# Fitting a nanobody to a bacterial CTP pyrophosphohydrolase

The target is a CTP pyrophosphohydrolase from an unclassified Lachnospiraceae bacterium; the sequence shown may be one domain of it. The binder is a nanobody, which meets its target mainly through three loops, CDR1 to CDR3. Numbers simply count along each chain.

Target sequence: MESWDFNESNAMEQWDIFDKNRKKLNYTKPRKSNLEEGEYHLVVRIWIVDDKGNILLSKRNPSKRGGGLWECTGGSVLSGETTEQAVVREVKEELGIELDIAQGNVVMSERRDGHHDFYDIWLFRKNIRLDEIVFDKNEVIDVKWVTIEQYKKMFDNNEVMPTLGFFIEIYEKFISSIS

Starting binder sequence: QVQLQESGGGLVQAGGSLRLSCAASGGTRSIIYMAWFRQAPGKAREFAAGINTIFGSTDYEDSVKGRFTISRDNAKNTMYLQMNSLKPEDTAVYYCAAGGVFIYDQRDKPEKYDYWGKGTQVTVSS

Structure prediction before any mutation:
């Protein structure tokens, strides 16, 4: 009993809270707290594309909302870390991959009032062999590289998280224009 | 390489309406965000309204919210600003701006936009 109680109190993740202008407020709230009007936390979404333009996807654990669908890594920024640190942490936790922050950029950062967050879309260029990936089975059950044409077909067939269709336009603006 | 061309400015009486257009040409596939800035005589260039070309989300400066409506025709690569219930303090040169990267909390900073039009004058008489 003591170890369970101790682990629960130590594992309670906190969010730094921000105002509508992305200025950090002087308090935190526990992960998944209801946020008030004017309160925001930070969320990252991480897309990885290789030198050939293929997109790395991961399959959500069936136990999660939207389970069994394909997506890319995402998550909340925790109290005390930057969005850069959160990006590296989330990919390491979910895929076992060490990202070099210099290989990526934020391509879009938007305030989502209905989600109470600032949503940072990161795009990385990195070649990763699938045998290097050690995914966290609590989060991810499979990984694969797909072409943009395969991604479009998967999205049309409802195999991708429906909220991630926007990446088709990001890909065209940042990847297709480089060929 | 992106070129922006504003039109639709003019003289209007207070309470009237105008519709501005901004036609984009050139390498327009690189544009993530488009905005209208305005500059009144003797003042700095100020953000008025913006539109995310991917999410379609819009944002407005408080003084124009509810009176101005920004929209975009993707097929024509044209952004519009419908300005209703115009006031004399809306008198300004209106500039179309576009950026290839969008950071929400920097949307009101002119130096963060890569492309600019020449501006169109809007004059609201009392």
């Amino acid at each position: 009993m003591e170890s369970w109680d101790f682990n629960e109190s130590n594992a309670m993740e906190q969010w730094d809270i921000f105002d509508k202008n992305r200025k950090k407020l002087n308090y935190t709230k526990p992960r998944k707290s209801n946020l008030e009007e004017g309160e925001y936390h930070l969320v990252v979404r991480i897309w990885i594309v290789d030198d050939k333009g293929n997109i790395l996807l991961s399959k959500r654990n069936p136990s999660k909302r939207g389970g069994g669908l394909w997506e890319c890594t995402g998550g909340s920024v925790l109290s005390g870390e930057t969005t850069e640190q959160a990006v590296v942490r989330e990919v390491k936790e979910e895929l076992g991959i060490e990202l070099d922050i210099a290989q990526g950029n934020v391509v879009m950062s938007e305030r989502r009032d209905g989600h109470h967050d600032f949503y940072d879309i990161w795009l990385f260029r990195k070649n990763i062999r699938l045998d290097e990936i050690v995914f966290d089975k609590n989060e991810v059950i499979d990984v694969k590289w797909v072409t943009i044409e395969q991604y479009k077909k998967m999205f049309d067939n409802n195999e991708v998280m429906p909220t991630l269709g926007f990446f088709i336009e990001i890909y065209e603006k940042f990847i297709s224009s480089i060929s | 390489q992106v070129q922006l061309q504003e039109s639709g400015g003019g003289l209007v009486q207070a309470g009237g309406s105008l519709r501005l257009s901004c036609a984009a040409s050139g390498g327009t596939r690189s544009i993530i965000y488009m905005a209208w800035f305005r500059q009144a005589p003797g003042k700095a260039r100020e953000f008025a309204a913006g539109i995310n070309t991917i999410f379609g989300s819009t944002d407005y400066e408080d003084s124009v919210k509810g009176r101005f409506t920004i929209s975009r025709d993707n097929a024509k690569n044209t952004m519009y600003l419908q300005m209703n219930s115009l006031k004399p303090e809306d008198t300004a040169v209106y500039y179309c701006a576009a950026g290839g990267v969008f950071i929400y909390d920097q949307r009101d900073k002119p130096e963060k936009y890569d492309y600019w039009g020449k501006g169109t004058q809007v004059t609201v008489s009392s």

The site combines target strands (V106 to R111, F118 and Y119), a helix (F166 to F174) and a loop (K20 to R22). It offers greasy patches, but also charged residues such as E110, R111 and K173. In the starting model, binder CDR1 and CDR2 lie towards the helix and E110, while CDR3 runs along the strands.

Structures and binding changes alike are computed by modelling; nothing here has been measured in a lab. Each variant is compared with the incumbent, the best design so far.

## 1. CDR3, positions 100 and 103

Summarise the binding consequence of the variant with G to E at position 100 and I to F at position 103.

Predicted binding is enhanced, and both edits enter the incumbent. Binder I103 packs against target V106 and S109; F103 keeps only V106. Residue 100 has just a marginal contact with F174 before and after. The contacts therefore don't explain the gain, and the two edits can't be separated.

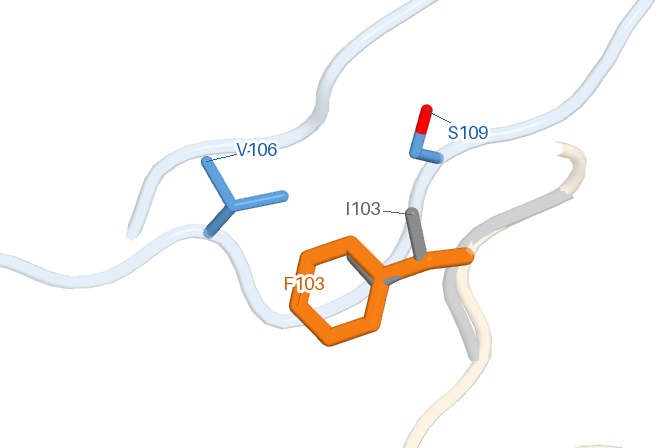
I to F at position 103 beside target V106 and S109, with the old side chain gray, the new one orange and the target blue. Each close-up shows one of several predicted models, with close polar atoms joined by dashes; the text follows the consensus of the predictions, so the two can differ.

## 2. CDR1, position 31

If I were changed to Y at position 31, would binding to the target suffer?

No, binding is predicted to improve, and Y31 is carried forward. The backbone of residue 31 hydrogen-bonds to target K173 with either side chain. Nearby, R29 loses its own backbone bond to K173, while V101 now packs on V107. This edit stands alone, so the gain belongs to it, though the contacts don't show what the ring contributes.

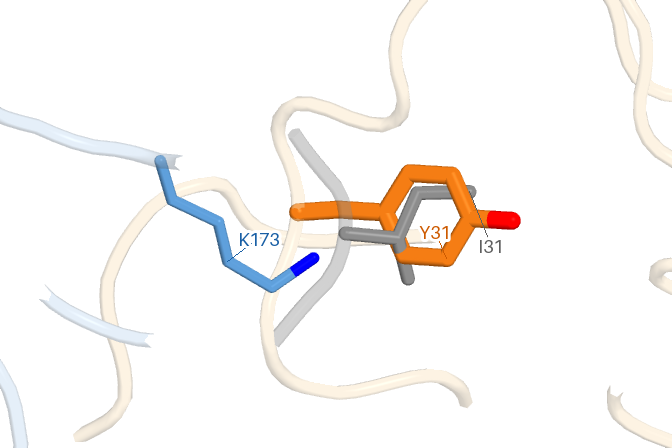
I to Y at position 31, near target K173.

## 3. Four positions across the three loops

Is binding to the target worse or better with Y to F at position 31, D to H at 59, F to I at 103 and Y to F at 104?

Better, by prediction, and all four edits join the incumbent. F31 keeps the backbone bond to K173. In CDR2, D59 has no steady contact, whereas H59 hydrogen-bonds to target E110, perhaps helped by removing a negative charge near that acid. I103 regains S109 alongside V106. F104 gives up Y104's hydrogen bond to R111 and its packing on E110, but still packs on R111 and F118. Credit is shared among the four.

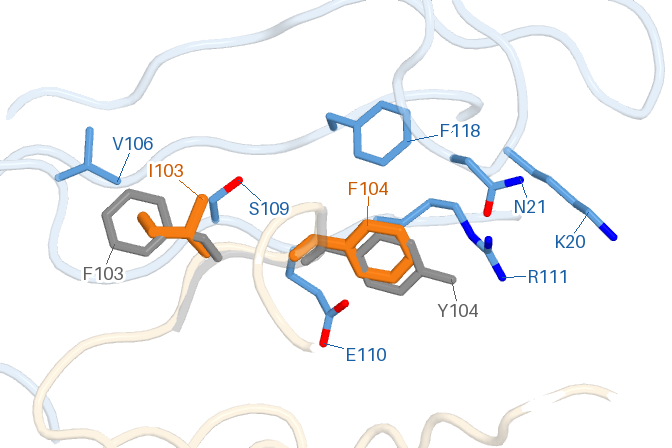
Y to F at position 104 and F to I at position 103, among target K20, N21, V106, S109, E110, R111 and F118.

## 4. CDR2, positions 52 and 55

Summarise the binding consequence of the variant with N to H at position 52 and F to L at position 55.

Binding is predicted to be greatly reduced, so the incumbent stays. N52 hydrogen-bonds to target E110, and F55 packs on M108, E110, Y119 and F166. Neither replacement keeps a steady contact, and the whole pose shifts. Leucine lacks the broad aromatic face of F55, which may matter in this pocket, but the edits came together.

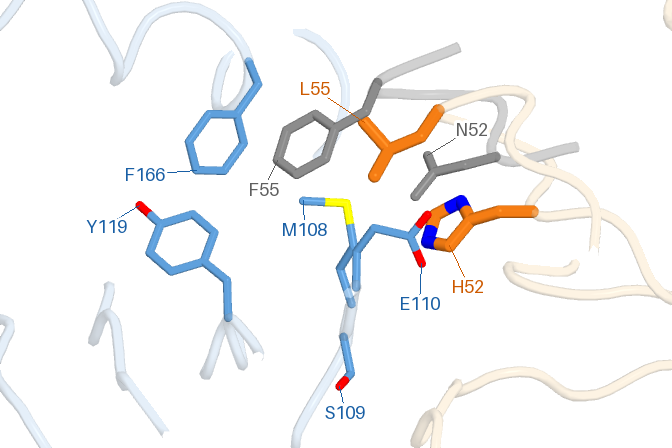
F to L at position 55 and N to H at position 52, near target M108, S109, E110, Y119 and F166.

## 5. CDR2 and CDR3, positions 57, 101, 104 and 105

If S became R at position 57, V became F at 101, F became Y at 104 and D became A at 105, would binding suffer?

Yes, severely, according to the model; the incumbent is unchanged. S57 gives up its hydrogen bond to E110, and R57 instead reaches the backbone of R111 and packs on E110 and R112. F101 and A105 keep their predecessors' packing partners, and Y104 even adds a hydrogen bond to R111. One possible cost is placing a positive R57 beside R111 and R112, though no single edit can be blamed.

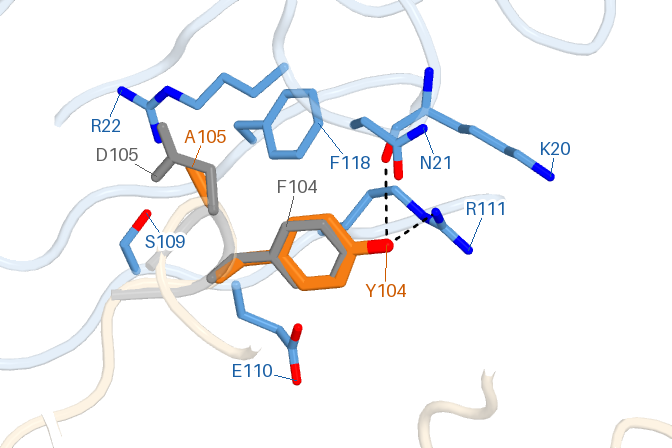
F to Y at position 104 and D to A at position 105, near target K20, N21, R22, S109, E110, R111 and F118.

## 6. CDR3, position 102

Is binding to the target worse or better with F to S at position 102?

Much worse, in the prediction, and F102 stays. Both residues make backbone hydrogen bonds with target V107 and S109, but only F102 also packs on S109 and E110. Because this edit is alone, the loss can be pinned on it. The likely reason is that serine is too small to replace the ring's packing.

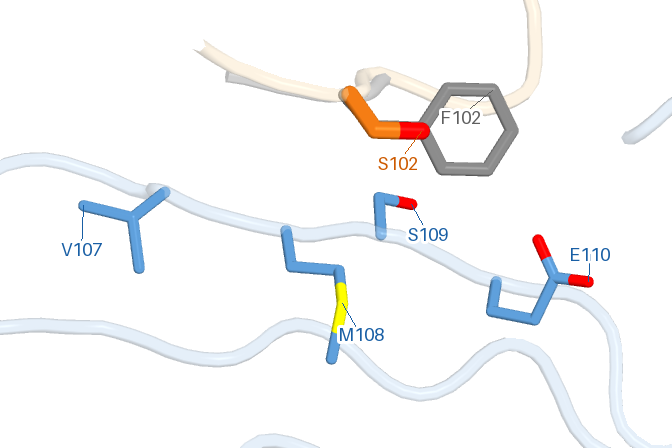
F to S at position 102, near target V107, M108, S109 and E110.

## 7. CDR1 and CDR3, positions 28, 29, 31 and 104

Summarise the binding consequence of the variant with T to K at position 28, R to S at 29, F to L at 31 and F to T at 104.

A large drop in binding is predicted, and none of the edits is kept. The model offers no dependable placement, so the new contacts can't be read. In the incumbent, F31 bonds to K173 through its backbone and F104 packs on R111 and F118. Threonine offers far less surface than phenylalanine for that packing, a plausible but unisolated part of the loss.

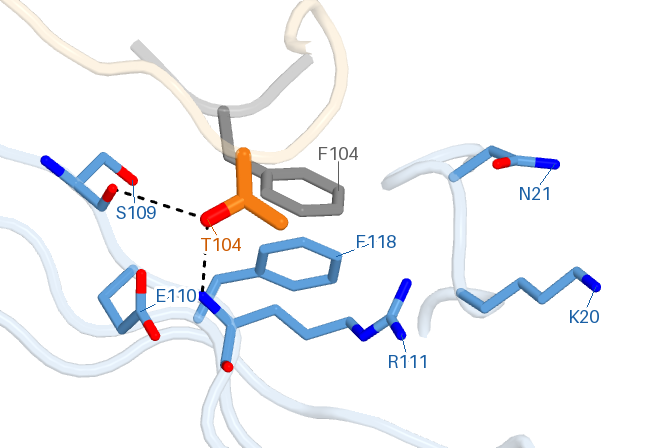
F to T at position 104, near target K20, N21, S109, E110, R111 and F118.

## 8. CDR2 and CDR3, positions 54, 55, 102 and 104

If I became L at position 54, F became L at 55, F became L at 102 and F became E at 104, would binding suffer?

Yes, by a wide margin in the prediction; the incumbent holds. Again no trustworthy pose emerges. The edits remove three aromatic rings, at 55, 102 and 104, that pack on the target strands in the incumbent. Losing that aromatic surface probably hurts, but the variant can't show which position matters most.

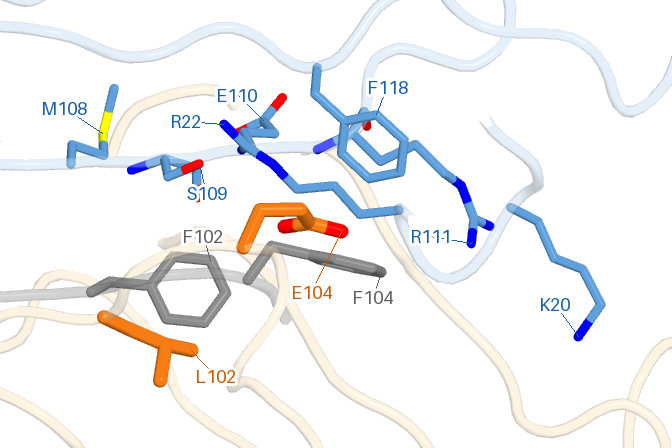
F to E at position 104 and F to L at position 102, near target K20, R22, M108, S109, E110, R111 and F118.

## 9. CDR2 and CDR3, positions 52 and 103

Is binding to the target worse or better with N to I at position 52 and I to S at position 103?

Far worse, the model predicts, and both edits are dropped. N52 hydrogen-bonds to E110, while I103 packs on V106 and S109. The variant's placement is too uncertain to compare directly. Isoleucine's side chain can't hydrogen-bond, so the link to E110 would presumably go, but the share of each edit is unknown.

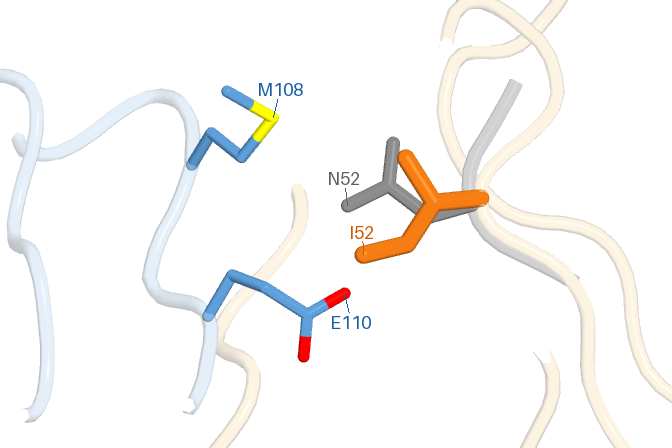
N to I at position 52, laid onto the earlier design's pose, near target M108 and E110.

## 10. CDR2 and CDR3, positions 54, 55, 101 and 105

Summarise the binding consequence of the variant with I to M at position 54, F to W at 55, V to N at 101 and D to Q at 105.

Predicted binding falls heavily, and the incumbent stays. Yet M54 and W55 keep their predecessors' partners, and Q105 gains a hydrogen bond to target R22. The visible loss is at 101, where V101 packs on V107 and F174 but N101 touches them only lightly. Polar asparagine may suit that greasy spot poorly, though the other edits could contribute.

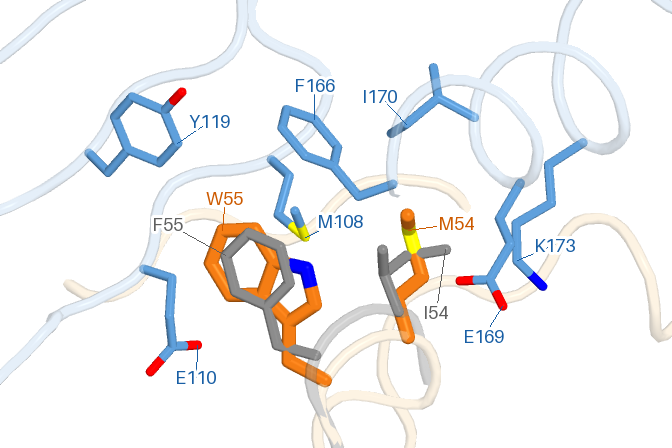
I to M at position 54 and F to W at position 55, near target M108, E110, Y119, F166, E169, I170 and K173.

## 11. All three loops, positions 29, 59, 102 and 104

If R became Y at position 29, H became D at 59, F became S at 102 and F became Y at 104, would binding suffer?

Yes, markedly, by prediction, and nothing is carried forward. Several polar links appear: Y29's backbone with K173, D59 with R111, and Y104 with R111. Against that, S102 loses the ring's packing and the backbone link to V107, and V101 and D105 lose their contacts. The loss of F102's ring is a likely contributor, since the same edit is costly alone.

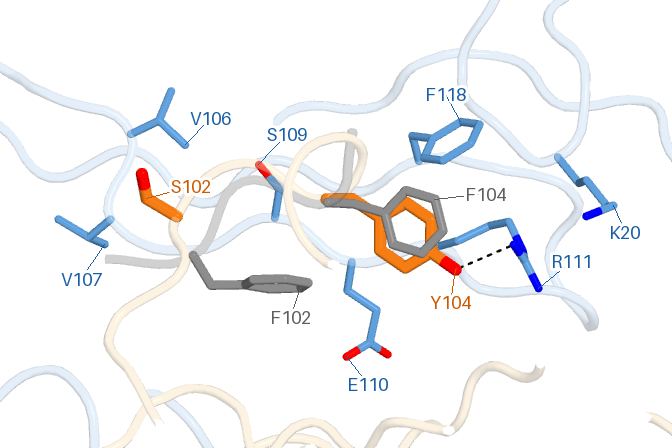
F to Y at position 104 and F to S at position 102, near target K20, V106, V107, S109, E110, R111 and F118.

## 12. CDR1, positions 28 and 29

Is binding to the target worse or better with T to E at position 28 and R to D at position 29?

Neither; it is predicted to be about the same, and the incumbent is retained. E28 just reaches K173, and D29 bonds to K173 through its backbone. Negative side chains ought to suit this lysine, but any benefit appears too small to register.

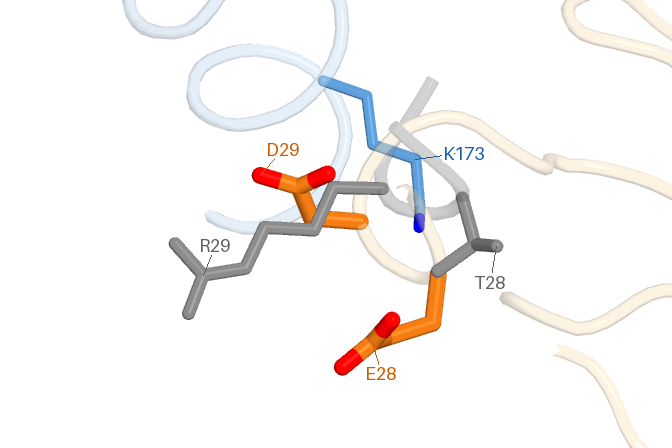
R to D at position 29 and T to E at position 28, near target K173.

## 13. CDR1 and CDR3, positions 30 and 102

Summarise the binding consequence of the variant with S to R at position 30 and F to V at position 102.

Binding is predicted to drop steeply, so neither edit is kept. R30 packs on K173, where S30 makes only slight contact. V102 loses the backbone bonds to V107 and S109 and most of the packing, and F104 loses its backbone bond to S109. Valine's smaller side chain may not fill the ring's place, though R30 could also play a part.

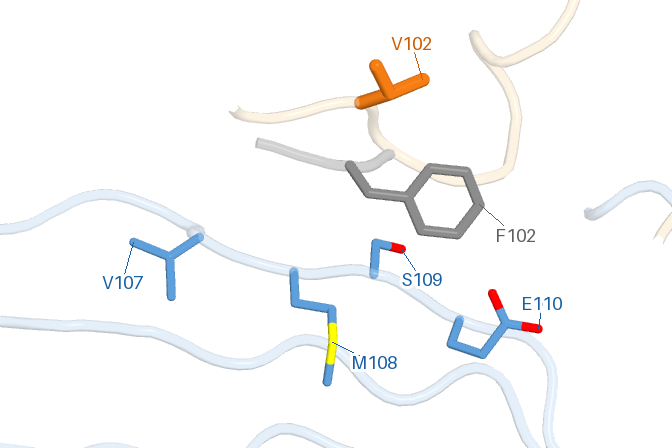
F to V at position 102, near target V107, M108, S109 and E110.

## 14. CDR3, position 101

If V were changed to W at position 101, would binding suffer?

Yes, the model predicts weaker binding, and V101 remains. V101 packs on V107 and F174; W101 keeps both and adds N105 and V106. The contact list, then, doesn't explain the loss. What it does show is that more contacts need not mean better predicted binding.

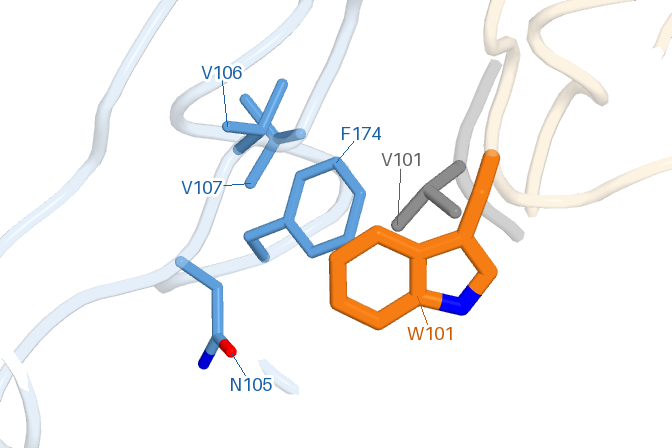
V to W at position 101, near target N105, V106, V107 and F174.

## 15. CDR2, position 59

Is binding to the target worse or better with H to D at position 59?

Worse, by prediction, and H59 stays. H59 hydrogen-bonds to E110, while D59 only grazes R111. With no other edit present, the loss belongs to this position. A negative aspartate is probably a poor neighbour for the equally negative E110.

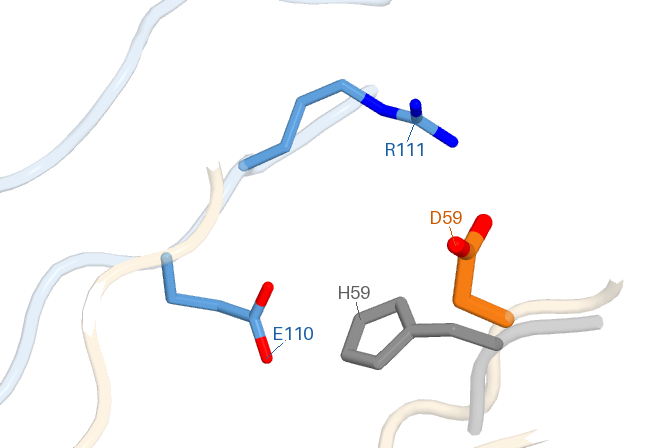
H to D at position 59, near target E110 and R111.

## 16. CDR2 and CDR3, positions 54 and 102

Summarise the binding consequence of the variant with I to Y at position 54 and F to N at position 102.

Predicted binding is sharply reduced, and the incumbent stands. The model can't place this variant reliably. I54 packs on M108, F166, E169 and K173, and F102 on S109 and E110. Asparagine has no ring to restore F102's packing, but Y54 may be costly too.

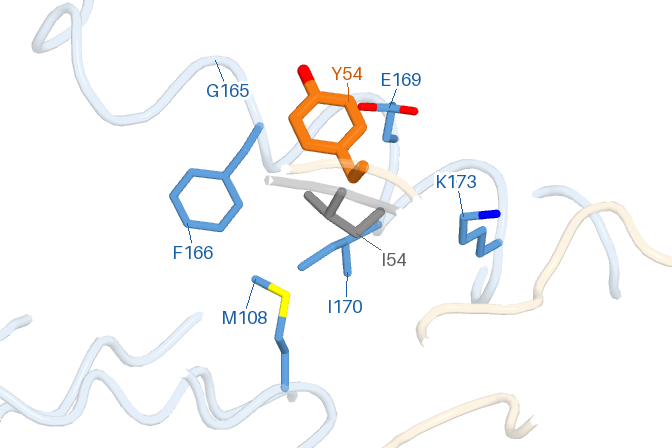
I to Y at position 54, laid onto the earlier design's pose, near target M108, G165, F166, E169, I170 and K173.

## The best design

The overall best is the incumbent set by the third variant. It differs from the start by I to F at position 31, D to H at 59, G to E at 100 and Y to F at 104, and its predicted binding is far better.

Final binder sequence: QVQLQESGGGLVQAGGSLRLSCAASGGTRSFIYMAWFRQAPGKAREFAAGINTIFGSTHYEDSVKGRFTISRDNAKNTMYLQMNSLKPEDTAVYYCAAGEVFIFDQRDKPEKYDYWGKGTQVTVSS

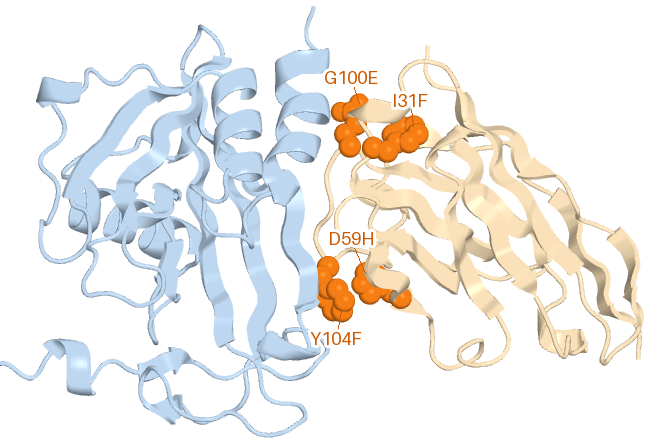
The whole final complex, with the target pale blue, the binder pale orange and the side chains that differ from the start as orange spheres.

## What this target wants from a binder

The predictions favor an aromatic ring at binder position 102, lying on S109 and E110 while the backbone pairs with the strand. Serine alone is costly there, and leucine, valine and asparagine all appear in losing combinations. They also favor histidine over aspartate at 59, facing E110, and valine over tryptophan at 101, beside V107 and F174.

Other lessons are less certain because edits came together. Keeping N52 and S57, which hydrogen-bond to E110, looks prudent, as does keeping I54 and F55 against M108 and F166. At 104, phenylalanine arrives in a winning combination, while tyrosine, threonine and glutamate sit in losing ones. At 31, tyrosine beats isoleucine on its own, and phenylalanine follows in a winning group. Position 103 accepts isoleucine or phenylalanine in improving variants, but serine appears only in a losing one. Positions 28 and 29 tolerate acidic residues without clear gain.

Above all, avoid trading the rings on the strands for small or polar side chains, avoid adding negative charge beside E110, and don't judge an edit by its number of contacts alone.